# Nanobody design against a Hymenolepididae GST C-terminal domain-containing protein

Target sequence: MNSKDLQLLKMGEEQAYLIPKSDYELALQLQYLEWKDKFLSQQGDKKSQRILLNQLSEDMISKTFLSGCNLRVIDLVIAEIIQEHVQNLSFDEKESLHGLLRWYSTVQKHQPCLVAIPFQRTKIY

Starting nanobody, numbered sequentially along the chain: QVQLQESGGGLVQPGGSLRLSCAASGRLGDIFSASWFRQAPGKEREFVAVAIIIFGVEFYADSVQGRFTVSRDDAKNTVYLQMNSLKPEDTAVYYCAILARRGLFDFDRYWGQGTQVTVSS

Folding the sequences together gives this model.
Amino acid sequence: MNSKDLQLLKMGEEQAYLIPKSDYELALQLQYLEWKDKFLSQQGDKKSQRILLNQLSEDMISKTFLSGCNLRVIDLVIAEIIQEHVQNLSFDEKESLHGLLRWYSTVQKHQPCLVAIPFQRTKIY
Amino acid sequence: QVQLQESGGGLVQPGGSLRLSCAASGRLGDIFSASWFRQAPGKEREFVAVAIIIFGVEFYADSVQGRFTVSRDDAKNTVYLQMNSLKPEDTAVYYCAILARRGLFDFDRYWGQGTQVTVSS
Repeated sequence: MNSKDLQLLKMGEEQAYLIPKSDYELALQLQYLEWKDKFLSQQGDKKSQRILLNQLSEDMISKTFLSGCNLRVIDLVIAEIIQEHVQNLSFDEKESLHGLLRWYSTVQKHQPCLVAIPFQRTKIY
Repeated sequence: QVQLQESGGGLVQPGGSLRLSCAASGRLGDIFSASWFRQAPGKEREFVAVAIIIFGVEFYADSVQGRFTVSRDDAKNTVYLQMNSLKPEDTAVYYCAILARRGLFDFDRYWGQGTQVTVSS
């Protein structure tokens, strides 16, 4: 974990609505930060990064946000890290990552400066 | 599979100090964090402090910041809560809790039985 990541290790402090509100949420945030470091360490290895994106997509199927029902700073951090990958996904890749893309779109509504997912005209079954 | 034993509770005067211990035993596995909670009569259980074992960092509720310190002894698998400058408002049953990693983004929580802390003149 770098010094920037350590600044995210706060509870009930600045930016109050985005800070973890429990030790469980803090634990989740730390796990997603470890995922982030692993994802970034795989730069240039598309196969390994895709495996990590699949892991995240499966995790998101049953959740609105990474911490559960509420938007937290970790949603913004992870969305920022993957936004270029999301922008460059093929149609087939978007189909396989639907949990991730639904989550990303939801976060992007709250933070419009994130890169928008290209709109698909094809009906999704 | 994880058993938690709290100790160190008791009666203390305002301004006094007390040290709680939480000893973990059993199948300890991949313990991520150890936390302290408290519950006063008629109130909801509230967070007090957490030690993140892997990263060696600690966090505190605003109401105890600067007065309470969480620490650990890895050789004894024990976490401590040092409580200084105690106030009547600190009177509660104090619970130790552990988060153990179950999966990549999931944790199991284990609770101790609780120990009574009473701060009164």

All structures and binding effects here are computed predictions, however plausible, and none has been measured.

## The CDRs around target Q31 and E34

The first variant combines I31R, R101Q and D106T, and the predicted consequence is a gain in binding. In CDR1, I31 has no stable contact, whereas R31 hydrogen-bonds to target Q31 and forms a salt bridge with target E34. In CDR3, position 101 loosens against target Q31, and position 106 loses its hydrogen bond to target Y24. Binder F32 also leaves the target, while binder V57 and F105 pick up target L6 and L28, respectively. The new charge pair is a plausible source of the gain, though it is not tested alone. This variant becomes the baseline.

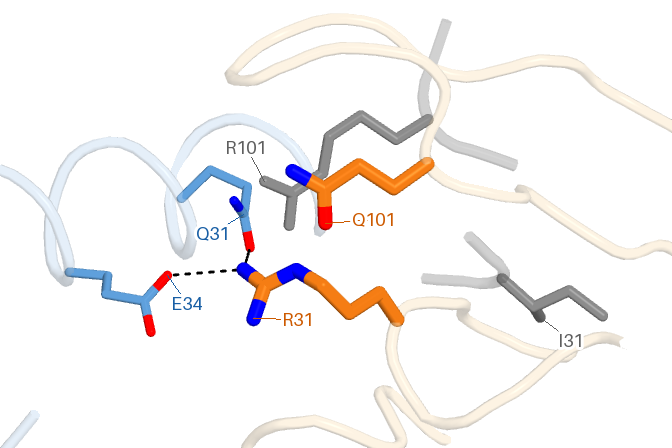
I31R and R101Q beside target Q31 and E34, with the old binder laid onto the new pose (old side chains gray, new ones orange, target residues blue). The close-ups each come from a single predicted structure, whose polar contacts are dashed; the description keeps to bonds found in a majority of the models.

With I54K, F55A, V57G and L104Q, the modelled complex strengthens. In CDR2, the small replacements give up the packing of F55 on target M1, L30, Q31 and E34, and of V57 on target L6. K54 finds no lasting partner, and Q104 in CDR3 rests on target Q55 as leucine does. These contacts do not explain the gain, but they suggest that this stretch of CDR2 is dispensable. All four mutations enter the baseline.

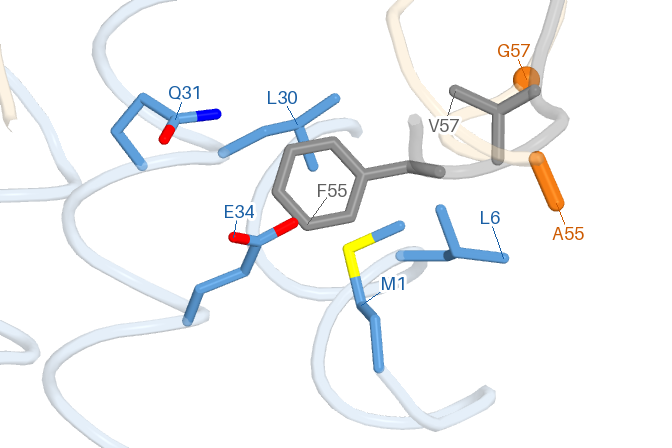
F55A and V57G, with target M1, L6, L30, Q31 and E34.

## CDR3 and its neighbors, from target D23 to D59

For V50N, I53F and F105I, the predicted effect is strongly unfavorable, and the model cannot place the binder reliably. In the baseline's CDR2, V50 lies against target D23 and I53 grazes target L30 and Q31. In CDR3, F105 spans target L28, Q31, Y32, W35 and D59. Isoleucine may cover that partly aromatic patch poorly, although either CDR2 mutation could also be responsible.

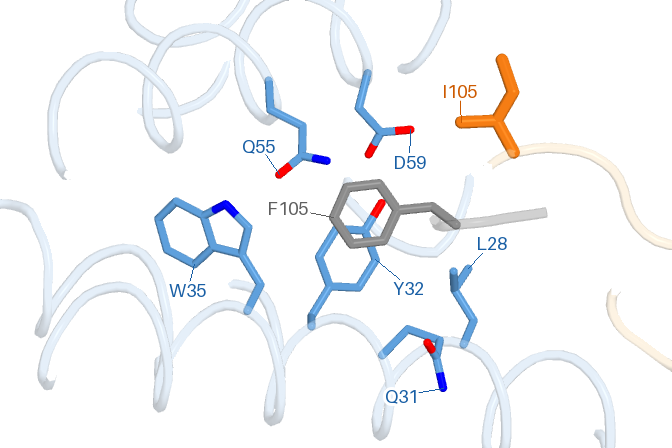
F105I laid onto the baseline pose, with target L28, Q31, Y32, W35, Q55 and D59.

Introducing Q101Y alone is expected to lower binding sharply, leaving no dependable pose. In the current baseline, binder Q101 hydrogen-bonds to target Q31. Since the original arginine also fits here, the site probably suits a flexible polar chain better than a rigid ring.

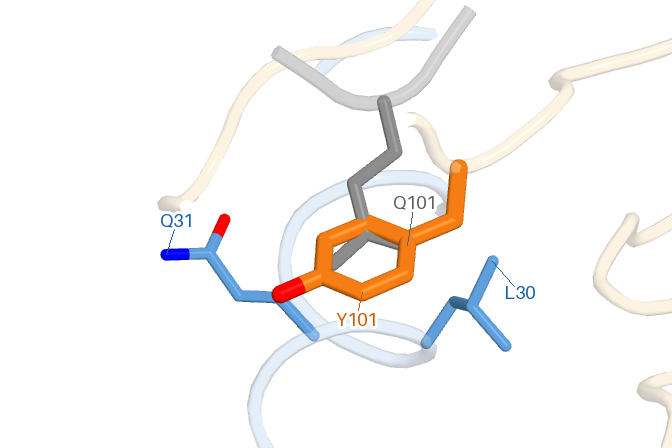
Q101Y, with target L30 and Q31.

For S33I, F59L, L99W and F105Y, the model expects binding to fall steeply and settles on no clear arrangement. In the baseline, S33 of CDR1 skims target A27, F59 of CDR2 meets target L26, and L99 of CDR3 sits against target D23 and Y24. Extra bulk at 33 or 99 could crowd the interface, as could the hydroxyl added at 105, but these effects cannot be separated.

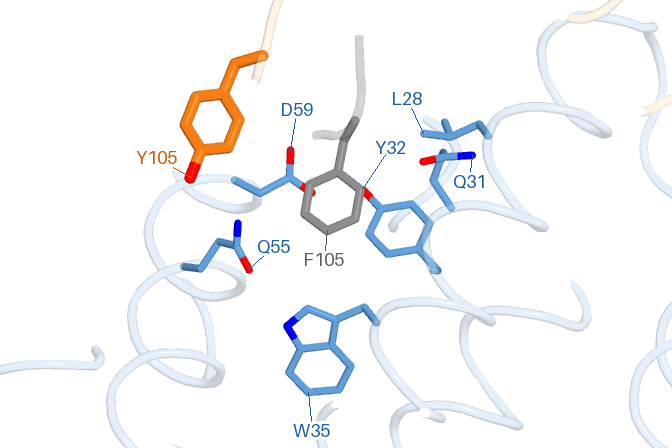
F105Y laid onto the baseline pose, with target L28, Q31, Y32, W35, Q55 and D59.

According to the structural model, L99I by itself greatly decreases binding, and the pose becomes uncertain. Isoleucine matches leucine in size and hydrophobicity but branches closer to the backbone. The space beside target D23 and Y24 therefore appears sensitive to shape.

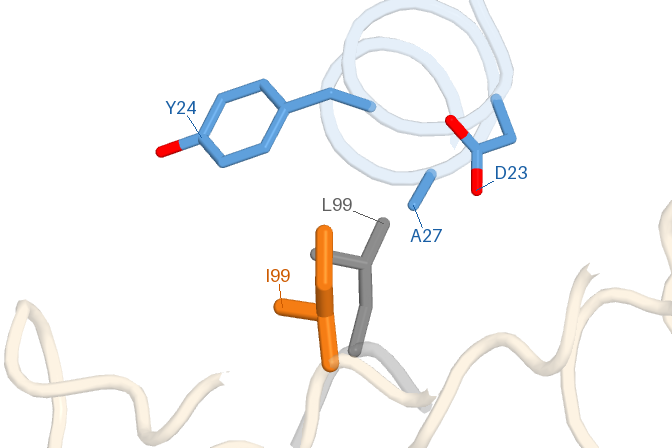
L99I laid onto the baseline pose, with target D23, Y24 and A27.

Combining F59K, Q104L and F105L brings a large predicted loss, with no trustworthy complex. Leucine at 104 has already been accommodated beside target Q55, so suspicion falls on the other two mutations. One puts a charge next to hydrophobic target L26, and the other removes the ring lying against target Y32 and W35.

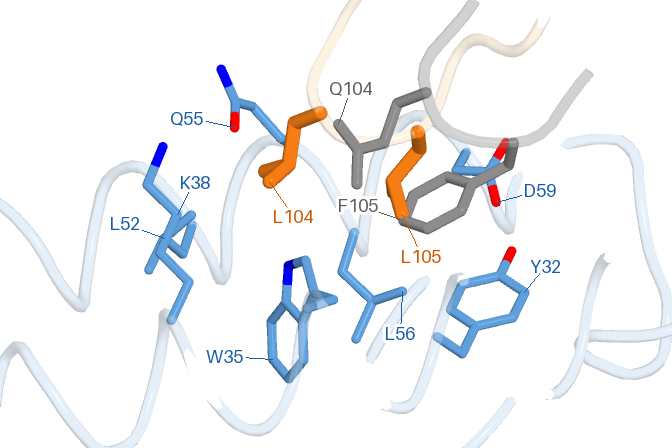
F105L and Q104L, with target Y32, W35, K38, L52, Q55, L56 and D59.

Owing to V50I, I53L, L99D and T106G together, the computed complex weakens severely and loses its defined pose. Aspartate at 99 would bring a negative charge close to target D23, which binder V50 also touches. Glycine at 106, where threonine only brushes target Y24, may loosen CDR3. Neither explanation is tested separately.

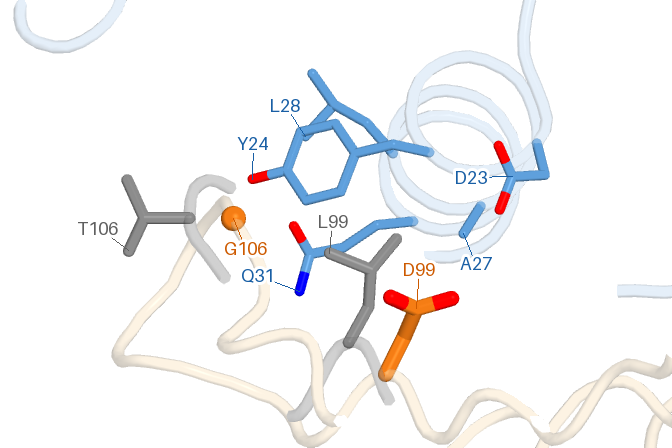
L99D and T106G, with target D23, Y24, A27, L28 and Q31.

The set S35N, I53L, L99F and F105L is predicted to be highly unfavorable, and no convincing binding mode emerges. In the baseline, S35 of CDR1 hydrogen-bonds to target D23 and fits against it. Enlarging both 35 and 99 may overfill that region while position 105 again loses its ring.

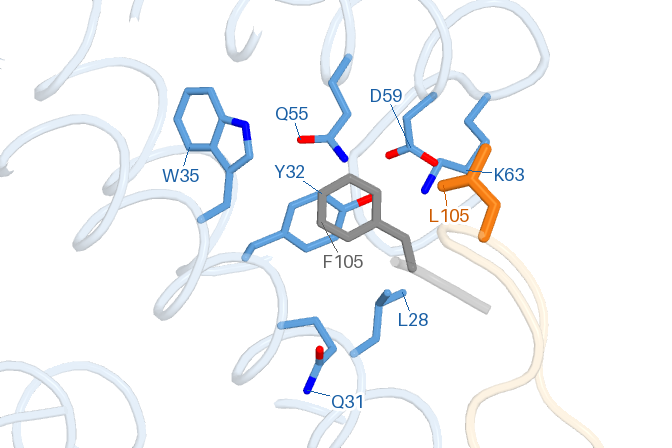
F105L laid onto the baseline pose, with target L28, Q31, Y32, W35, Q55, D59 and K63.

## CDR2 and CDR3 along the target's D23–Q31 helix

Introducing S33V, I52V, F107M and R109Y should, by prediction, lower binding greatly, and the binder's placement is unresolved. The baseline sets I52 of CDR2 against target L26, A27 and L30, and F107 of CDR3 against target Y24, A27, L28 and Q31. Binder R109 forms a salt bridge with target D23. Tyrosine cannot supply that charge, and the changes at 52 and 107 may weaken the nonpolar fit as well.

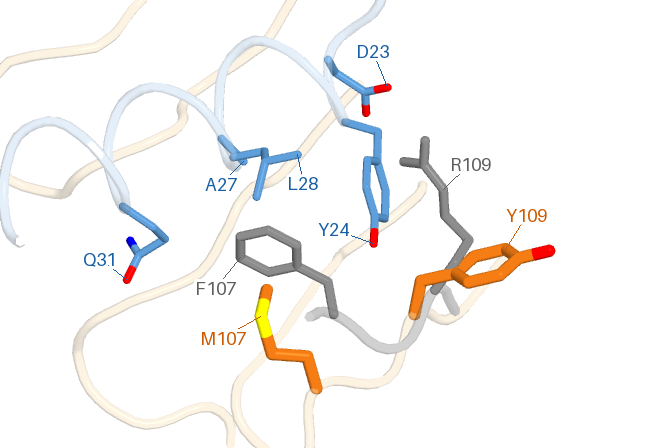
F107M and R109Y laid onto the baseline pose, with target D23, Y24, A27, L28 and Q31.

For S35T, I52H, G56I and Q101N, expected binding drops a long way, without a credible pose. Histidine brings polarity to the hydrophobic patch at target L26 and A27, and isoleucine adds bulk where G56 of CDR2 passes target M1 and L30. The other two mutations may disturb the hydrogen bonds to target D23 and Q31. Any of them could contribute.

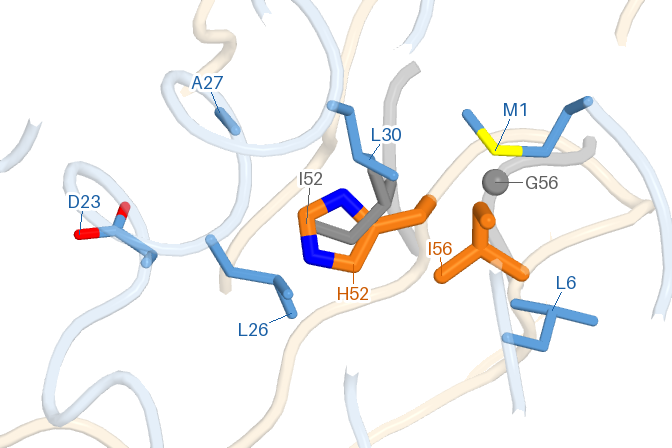
I52H and G56I, with target M1, L6, D23, L26, A27 and L30.

In the structural model, I52Y, F105V and F107M decrease binding drastically and leave the orientation in doubt. Both CDR3 rings flanking target Q31 disappear at once, while position 52 gains a ring that may be too large to fit beside target A27.

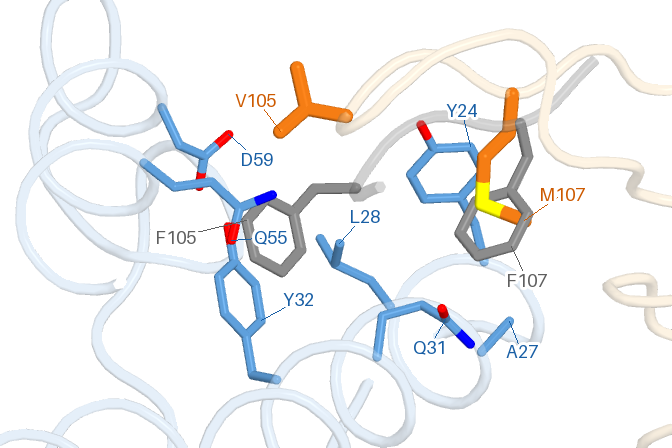
F105V and F107M laid onto the baseline pose, with target Y24, A27, L28, Q31, Y32, Q55 and D59.

The single mutation L99G causes a major predicted loss, and the model finds no reliable complex. Glycine removes the side chain that meets target D23 and Y24 and makes the backbone more flexible. Taken with L99I, this suggests that the space must be filled, and with a particular shape.

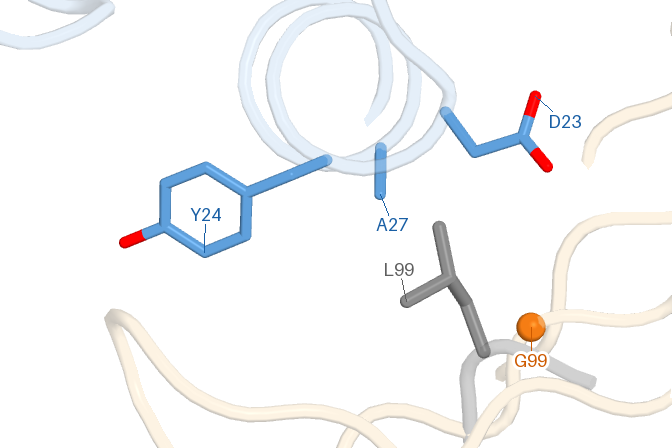
L99G, with target D23, Y24 and A27.

Owing to I52L alone, the predicted complex strengthens. Leucine keeps the contacts with target L26 and A27 but gives up target L30, and binder F105 loses target L28. The contacts do not account for the gain; moving the branch point outward may simply let the side chain sit more comfortably on the helix. I52L joins the baseline.

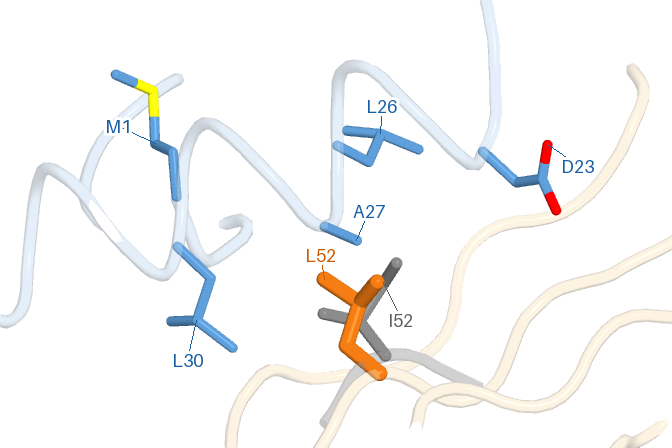
I52L, with target M1, D23, L26, A27 and L30.

## The polar partners: target D23, E34 and Q55

With R31A, I53V, Q101R and F107L, the computed effect on binding is unfavorable. A31 loses the bonds to target Q31 and E34, and V53 makes no stable contact. R101 takes over the E34 salt bridge, and L107 touches the same residues as phenylalanine. However, the binder shifts: its F32 returns to target A27, L30 and Q31, while its S35 hydrogen bond and framework F37 and F47 contacts with target D23 disappear. That weaker hold on D23 may explain the decline, and the baseline stays unchanged.

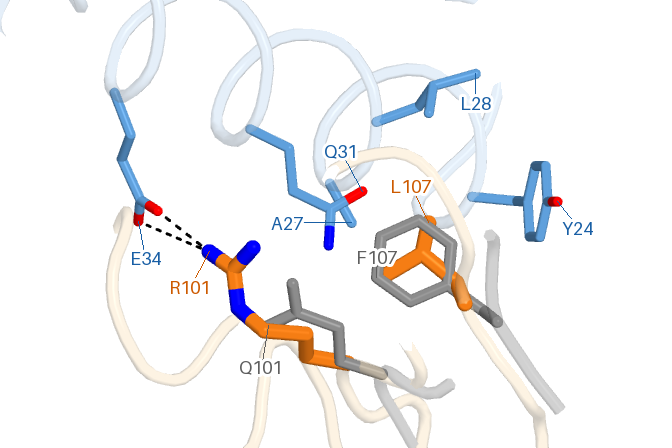
F107L and Q101R, with target Y24, A27, L28, Q31 and E34.

Introducing S35K, L99Y and F105W is predicted to lower binding heavily, with no well-defined pose. Lysine could in principle pair with target D23, but it is much longer than the serine already bonded there. The larger rings at 99 and 105 may add to the crowding.

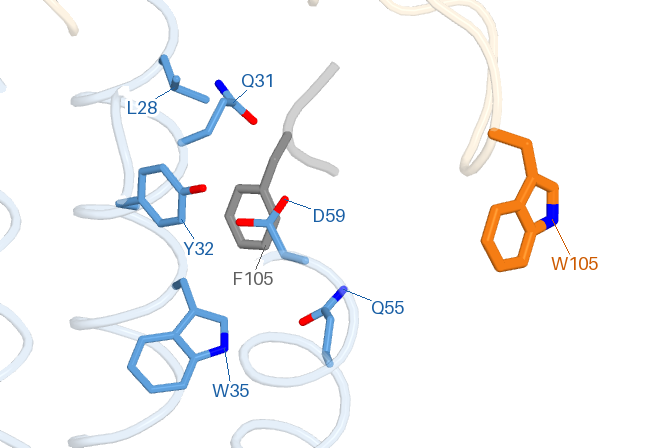
F105W laid onto the baseline pose, with target L28, Q31, Y32, W35, Q55 and D59.

For F59T, L99N and Q104H, the model expects binding to fall, although a pose survives. T59 keeps target L26 but loses target N2. N99, similar in shape to leucine, trades packing on target D23 and Y24 for a hydrogen bond to D23, and H104 adds one to target Q55. The new bonds apparently do not repay the lost packing, so these mutations are not kept.

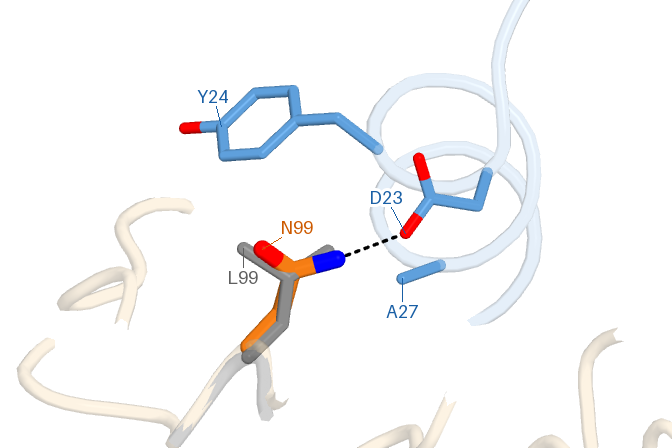
L99N, with target D23, Y24 and A27.

## What this target wants from a binder

The best design carries I31R, I52L, I54K, F55A, V57G, R101Q, L104Q and D106T. Its predicted binding is far better than that of the starting nanobody, and its interface is modelled with confidence.

Final sequence: QVQLQESGGGLVQPGGSLRLSCAASGRLGDRFSASWFRQAPGKEREFVAVALIKAGGEFYADSVQGRFTVSRDDAKNTVYLQMNSLKPEDTAVYYCAILAQRGQFTFDRYWGQGTQVTVSS

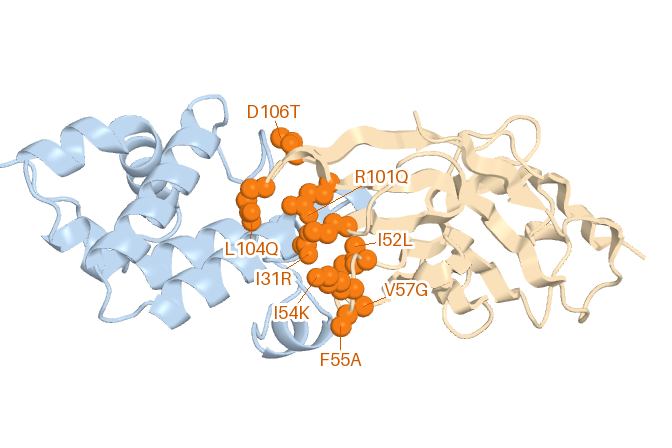
The whole final complex, with the target pale blue, the binder pale orange and side chains that differ from the start as orange spheres.

The predictions favor a binder that holds the target helix at both D23 and Q31–E34. Target D23 is met by a small hydrogen-bonding side chain at binder S35, a positive charge at R109, and packing from F37, F47, V50 and L99. At the other end, long polar side chains at binder R31 and Q101 bond to target Q31, with R31 also pairing with E34.

Nonpolar shape matters alongside these bonds. Leucine is favored at binder 99 against target Y24, and at 52 against target L26 and A27. Phenylalanine is best retained at 59 by target L26, at 107 across target Y24 to Q31, and at 105 against target Y32 and W35, although those rings are only ever replaced alongside other mutations. Binder positions 54, 55 and 57 need no direct contact.

The clearest things to avoid are isoleucine or glycine at 99 and tyrosine at 101. More tentatively, the predictions discourage crowding target D23, placing negative charge beside it, or exchanging close packing for extra hydrogen bonds.